# Mutating a minibinder against a bacterial heme-binding protein

The target is a bacterial heme-binding protein, or possibly one domain of it. Its site consists mainly of a β-strand, the loops at either end, and a neighbouring N-terminal helix.

Target sequence: MNFKKAVQYLEAAKSIGEEQGVQVSVAVLDAAGHLVLVARGKEEAWHGPYMAIGKARLAAAFRKPTSELMEQWKDRPMFGQSLTEIIPGGVTLNKGGFPIFEDGVCIGALGIGGGSPDIDHDIALKTVNSLVKSP

Starting minibinder, 91 residues: MSYSLVFEAEYDDDGDRVRIELDYDESDDDDDDDDRSIAWIQFFSDDDDDDPDFWVEMFLPPSLDELIEAVIKIAKIFGLSKIKLKSVKRR

The two are predicted to dock like this:
């Protein structure tokens, strides 16, 4: 994940969010889970960027959408809670986090905040699909 | 090394003025956190308001020239136009 690519993800996420009437907060991480870019959308709540970061961290750590991790761990809520206490900086176990792959390699993750969990998921999914082509 | 750049712009839809502040910090001082914040871009509609309408933070950004290009691109993503660099300060 480089800075130019992170700006492309911001552009796509903002455009898709506007189509759905949402002022998004966006977080883009590299494959090591480090922050590359964070944005707060206009009128977004101050905590929105931090929620987006937490979703992206979780997706990066497990290389899976956060919606899938929620389903996988639905019968183990104590495990989900333990991750929020153990992973430095915190994670958000909620929909809207997606890993980013290029050529089968995880290059980072995307996190979306500002909408409902289902809307954040849809924005994140469409954003990732718009920028990553399968060979 | 630290830079402060100020840009002026307008919203596309109503022409309202926006002040853009880029704060770029290249400090490698070990007194800083491990998670170094290198570039802050804040967008203000009111010169007297310290709360930006929106903002972007970038970590490990490229050169200052590439960062200026990014400010222009990000401003356009957020619906701004007529972006002009007004001042540059080095500390």
């Amino acid at each position: 994940m480089n800075f130019k690519k992170a700006v492309q993800y911001l552009e796509a996420a903002k455009s898709i969010g506007e189509e759905q009437g949402v002022q998004v907060s966006v977080a883009v991480l590299d494959a090591a889970g480090h922050l590359v870019l964070v944005a707060r959308g206009k009128e977004e709540a101050w905590h929105g960027p931090y929620m987006a970061i937490g979703k992206a961290r979780l997706a990066a750590a497990f290389r899976k959408p956060t919606s899938e991790l929620m389903e996988q761990w639905k019968d183990r809520p104590m495990f989900g809670q333990s991750l929020t206490e153990i992973i430095p900086g915190g994670v958000t176990l909620n929909k809207g986090g997606f890993p980013i792959f290029e050529d089968g390699v995880c290059i980072g993750a995307l996190g979306i905040g500002g909408g409902s969990p289902d809307i954040d998921h849809d924005i994140a999914l469409k954003t990732v699909n718009s920028l990553v082509k399968s060979p | 090394m630290s830079y402060s750049l100020v840009f002026e712009a307008e919203y596309d839809d109503d022409g309202d003025r926006v002040r853009i502040e880029l704060d770029y910090d290249e400090s490698d001082d070990d007194d800083d956190d491990d998670d170094r914040s290198i570039a802050w871009i804040q967008f203000f509609s009111d010169d007297d308001d310290d709360d930006p309408d929106f903002w972007v933070e970038m970590f490990l950004p490229p050169s200052l020239d590439e960062l200026i290009e990014a400010v222009i691109k990000i401003a356009k993503i957020f619906g701004l136009s007529k972006i002009k660099l007004k001042s540059v300060k080095r500390r």

All structures and binding outcomes here come from computational prediction, not from measurement.

At the start, the binder's fourth strand pairs with the target strand, making backbone hydrogen bonds from binder Trp55, Glu57 and Phe59 to target Arg40, Val38 and Val36, respectively. The binder's first helix lies against target Phe3, Val7, Glu11 and Lys14. Each variant is built on, and compared with, the incumbent, the best design so far.

## 1. I77Q

I77Q, in the binder's helix, is expected to reduce affinity. Ile77 rests against target Glu11 and Lys14, whereas glutamine keeps Glu11 and trades Lys14 for Ser15. Binder Val56 and Met58 also lose target Leu37. A hydrophobic side chain may better suit the aliphatic stems of Glu11 and Lys14. The starting design remains the incumbent.

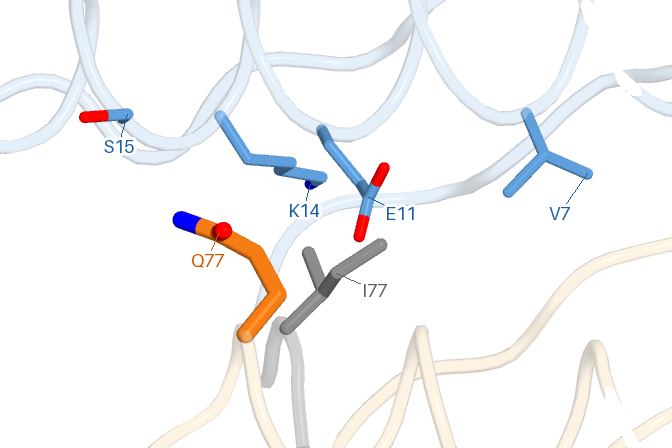
I77Q, with the old side chain in gray, the new one in orange, and target Val7, Glu11, Lys14 and Ser15 in blue. In every panel, a dashed line is a polar contact in that particular model; the discussion ignores those that don't recur across predictions.

## 2. D51L and F78E

Together, D51L in a loop and F78E in the helix give a predicted loss. Leu51 cannot keep the aspartate's salt bridge to target Arg40. Glu78 forms a salt bridge with target Lys14 where the phenylalanine ring had packed. Either mutation could be responsible, and both are dropped.

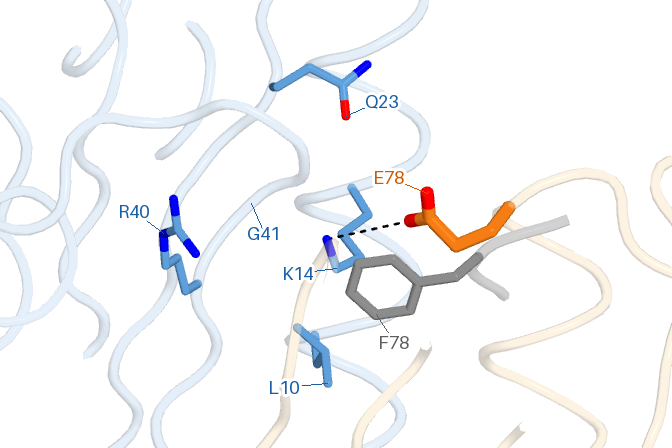
F78E among target Leu10, Lys14, Gln23, Arg40 and Gly41.

## 3. F78W

F78W is predicted to be harmless. Tryptophan preserves the packing against target Lys14 and also reaches Leu10. There appears to be room for a larger ring, but it brings no clear advantage, so the incumbent keeps Phe78.

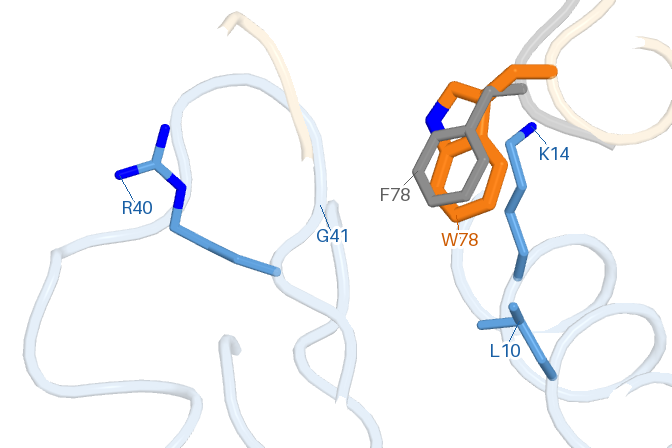
F78W beside target Leu10, Lys14, Arg40 and Gly41.

## 4. W55Y

With W55Y, in the pairing strand, predicted affinity is about unchanged. Trp55 lies across target Val38, Arg40 and Pro49. Tyrosine retains only the packing and backbone hydrogen bond with Arg40, which suggests that the indole's wider reach is dispensable. Trp55 stays.

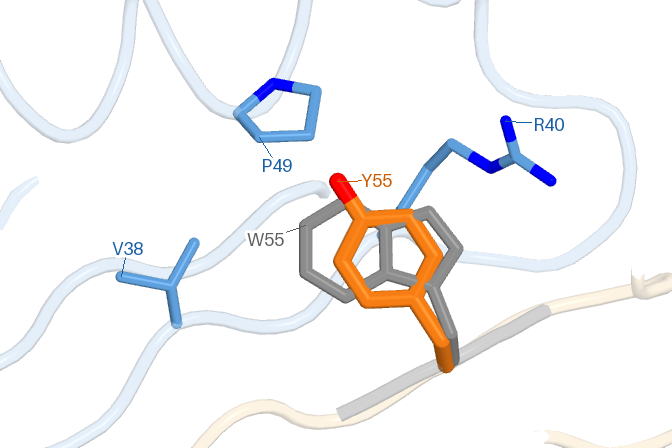
W55Y with target Val38, Arg40 and Pro49.

## 5. D53H and P62A

Combining D53H in the strand with P62A in the following loop has little effect on predicted affinity. Binder residue 53 only grazes the target loop around Lys42 in either form. Ala62 gives up the proline's contact with target Phe3, while binder Leu60 picks up that ring, perhaps compensating. Neither mutation is kept.

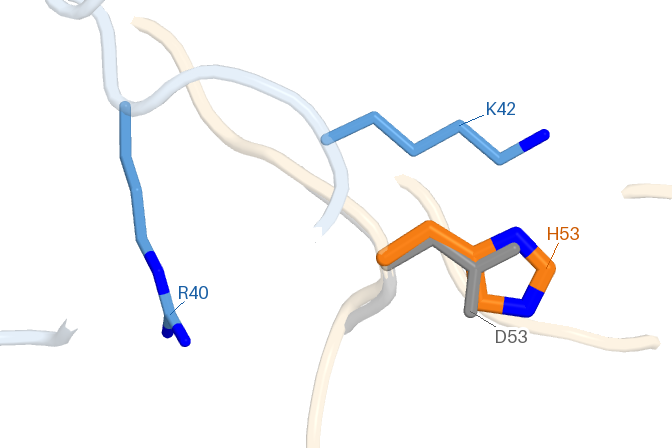
D53H near target Arg40 and Lys42.

## 6. F78I

F78I produces a large predicted loss and is discarded. Isoleucine hardly reaches target Lys14. Binder Phe54 shifts from target Lys42 toward Lys14 and Arg40, and binder Pro52 loses its hydrogen bond to Arg40. A shorter, β-branched side chain probably cannot fill the ring's space, unsettling its neighbours.

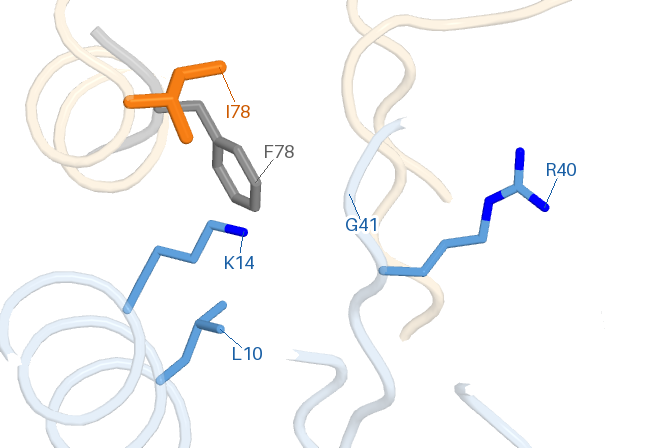
F78I with target Leu10, Lys14, Arg40 and Gly41.

## 7. P52D and F78A

Predicted affinity decreases when the loop mutation P52D accompanies F78A. Asp52 takes over the salt bridge to target Arg40 from binder Asp51, and adds packing and a backbone hydrogen bond with target Glu43. Ala78 has no lasting contact with the target. Removing the ring is a plausible cause, given F78I, but this variant does not isolate it. Both mutations are set aside.

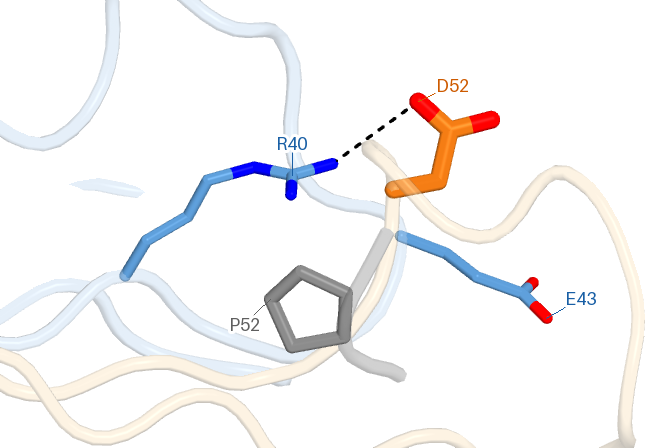
P52D near target Arg40 and Glu43, with the old binder superimposed on the new pose.

## 8. I74L and F78M

The helix mutations I74L and F78M are jointly predicted to be harmful. Leu74 settles against target Leu10, which isoleucine only brushed, but Met78 lets go of target Lys14. Binder Phe54 again moves away from target Lys42. Flexible methionine may be a poor substitute for a flat ring, although Leu74 could share the blame. The starting design stands.

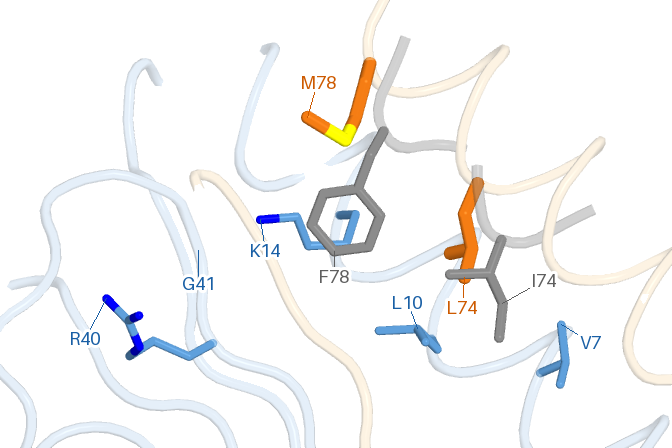
I74L and F78M facing target Val7, Leu10, Lys14, Arg40 and Gly41.

## 9. D33P and E57Q

The pair D33P and E57Q is expected to enhance affinity. In a binder loop, Pro33 meets target His34, where aspartate had no stable contact, and nearby binder Arg36 gains a hydrogen bond to the backbone of target Leu35. In the strand, Gln57 preserves the backbone bond to target Val38.

Proline may steady the loop, and removing negative charge may also help, but the contributions cannot be separated. This variant becomes the incumbent.

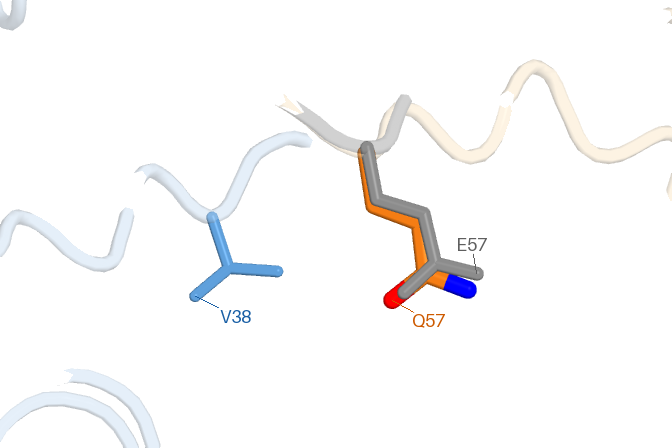
E57Q opposite target Val38.

## 10. P62Q

P62Q leaves predicted affinity much as it is. The loop proline sits against target Phe3, while glutamine only skims it. As the variant containing P62A also suggests, the proline's contact seems to be worth little. The incumbent is retained.

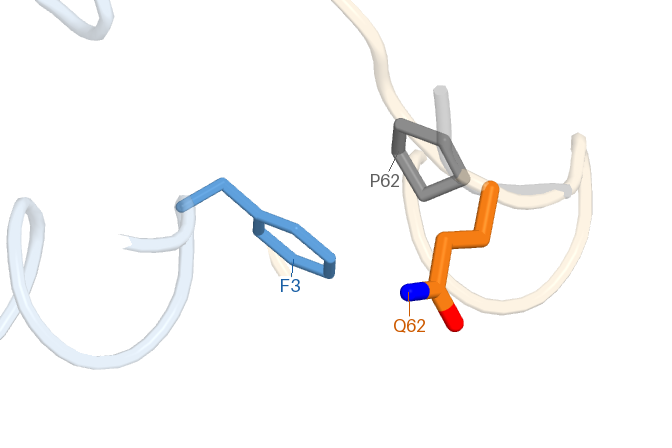
P62Q next to target Phe3.

## 11. Q57L

Q57L brings neither a predicted gain nor a loss. Leucine makes the same backbone hydrogen bond to target Val38 as glutamine. Because that bond belongs to the main chain, polar and nonpolar side chains can apparently both serve. Gln57 remains.

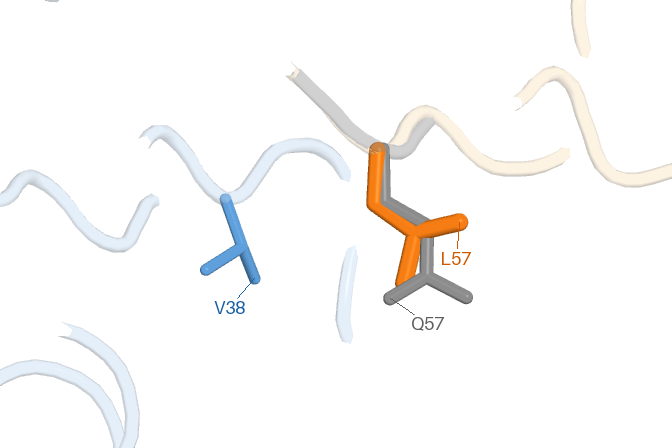
Q57L across from target Val38.

## 12. F78Y

F78Y is predicted to be neutral and is not adopted. In the current incumbent, Phe78 touches target Leu10 and Lys14, and tyrosine holds on to Lys14. Taken with F78W and F78I, this points to the aromatic ring as the important feature.

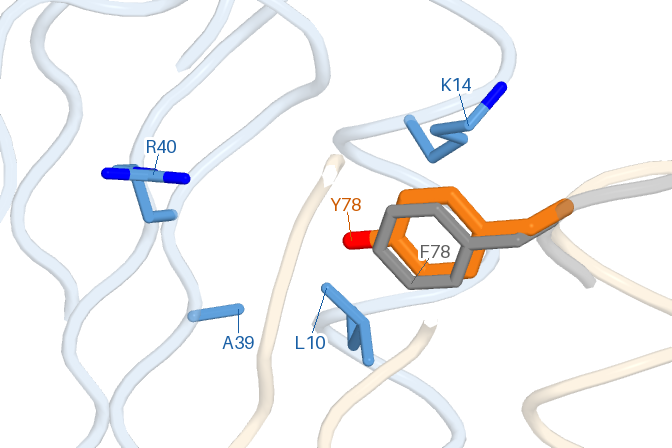
F78Y among target Leu10, Lys14, Ala39 and Arg40.

## 13. D53Q

Predicted affinity holds steady with D53Q. Both side chains make only glancing contact with the target stretch from Arg40 to Glu43, so the aspartate's charge seems unimportant despite the basic residues nearby. The incumbent keeps Asp53.

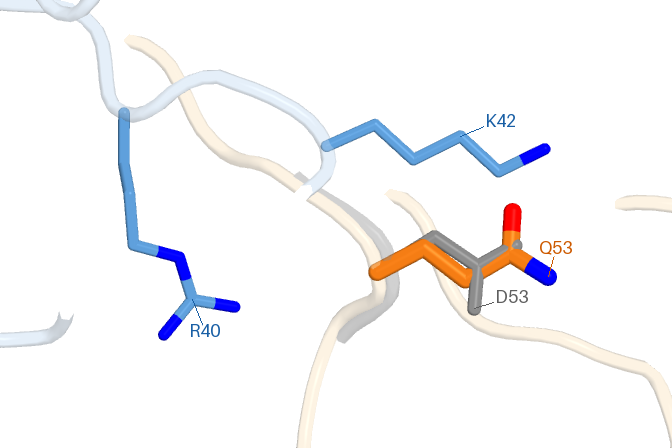
D53Q beside target Arg40 and Lys42.

## 14. I77K

I77K gives a predicted loss and is rejected. Lysine still lies against target Glu11 and Lys14, but forms no salt bridge with the glutamate. Binder Lys73 and Ile74 lose target Val7, and binder Pro33 loses target His34. The long, charged side chain may disturb how the two helices meet.

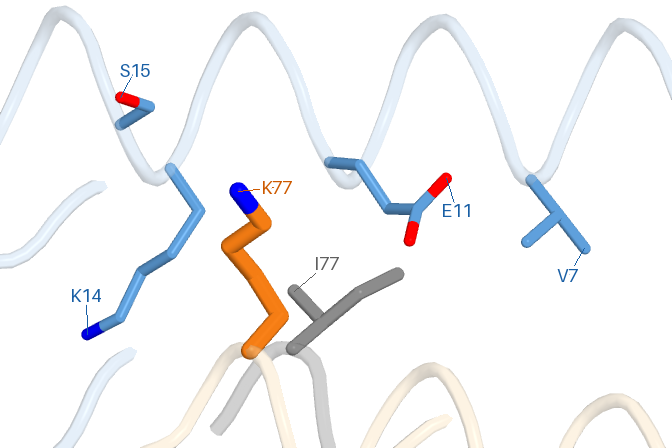
I77K facing target Val7, Glu11, Lys14 and Ser15.

## 15. I77R

Predicted affinity also decreases with I77R. Arginine keeps the isoleucine's partners, adds target Ser15 and forms a salt bridge with target Glu18, while binder Lys73 again loses target Val7. A surface salt bridge often barely repays the cost of shedding water. All three replacements are consistent with a preference for a compact hydrophobic residue, and Ile77 stays.

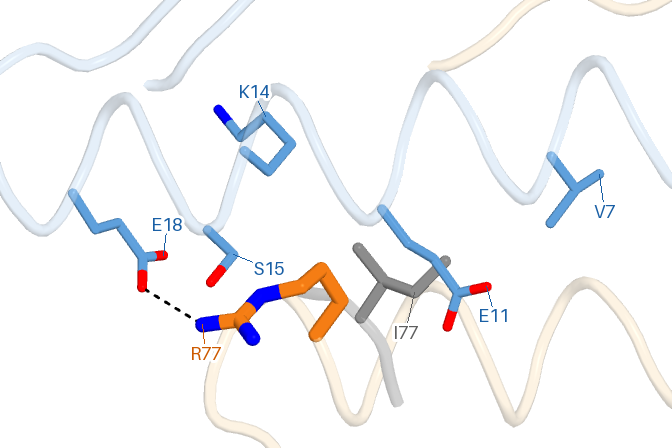
I77R with target Val7, Glu11, Lys14, Ser15 and Glu18.

## 16. P62M

P62M is predicted to be helpful and joins the incumbent. Methionine contacts target Phe3 just as proline does, and binder Ile74 loses target Val7, so the contacts alone do not explain the result. A flexible, sulfur-containing side chain may fit the aromatic ring more closely than proline, alanine or glutamine can.

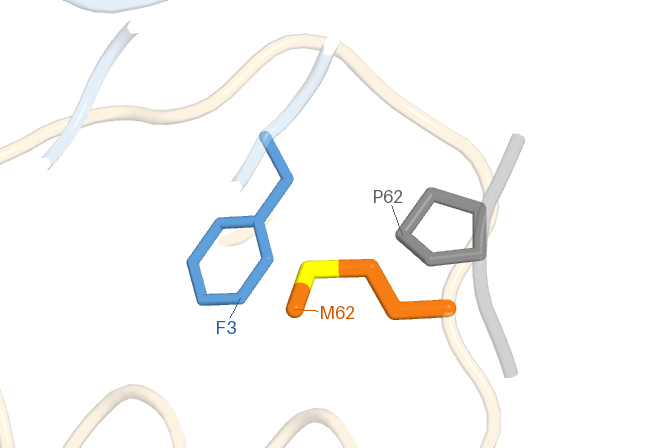
P62M beside target Phe3.

## 17. F59I

F59I, in the pairing strand, is expected to leave affinity about the same. Isoleucine keeps the contact with target Leu35 and the backbone bond to Val36, but loses the packing on Val36. New contacts, including binder Met58 with target Val7, may offset this. Phe59 is retained.

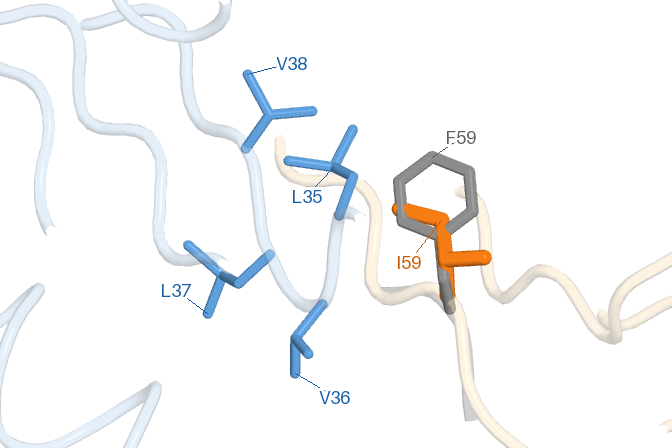
F59I along target Leu35, Val36, Leu37 and Val38.

## 18. L60A

L60A, in the same strand, yields a predicted gain and is carried forward. Leucine touches target Phe3 and Val36, and alanine touches only Phe3. In the binder's helix, Glu66 replaces Ala70 against target Phe3, and Ile74 regains target Val7. The smaller side chain plausibly lets the helices settle together more comfortably.

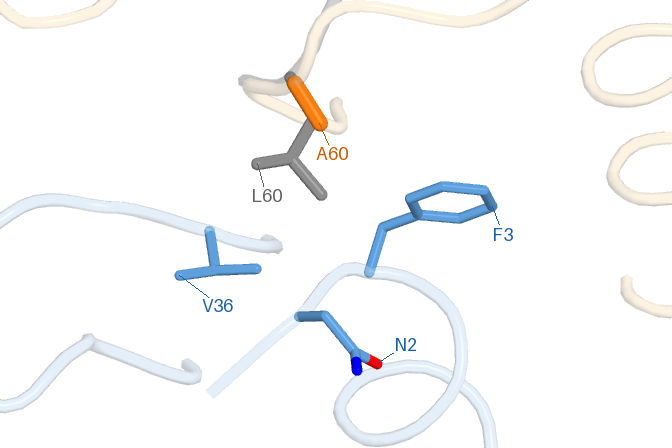
L60A near target Asn2, Phe3 and Val36.

## The resulting design

The best design overall is variant 18, which carries D33P, E57Q, L60A and P62M. It shows a large predicted gain over the start, and its interface is modelled with confidence.

Final sequence: MSYSLVFEAEYDDDGDRVRIELDYDESDDDDDPDDRSIAWIQFFSDDDDDDPDFWVQMFAPMSLDELIEAVIKIAKIFGLSKIKLKSVKRR

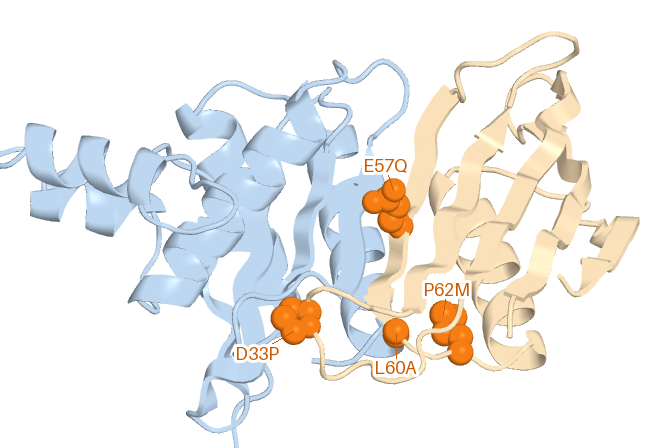
The final complex, with the target in pale blue, the binder in pale orange, and the side chains changed from the start as orange spheres.

## What this target wants from a binder

The predictions favor a binder strand paired with the target's, with backbone hydrogen bonds from binder positions 55, 57 and 59 to target Arg40, Val38 and Val36. These positions allow some latitude, accepting tyrosine, leucine and isoleucine, respectively. Binder Phe54, Val56 and Met58 add packing alongside, though no variant tests them.

The binder's helix is more demanding. The predictions favor an aromatic ring at position 78, against target Lys14, and hydrophobic isoleucine at 77, against target Glu11 and Lys14. Around target Phe3, they favor a small residue, alanine, at binder position 60 and methionine at 62. Binder Pro33, against target His34, and Gln57 are favored as a pair.

The changes to avoid are removing the ring at binder position 78, notably for isoleucine, and placing long polar or basic residues at 77. New salt bridges are an unreliable guide here, since every variant that forms one has lower predicted affinity.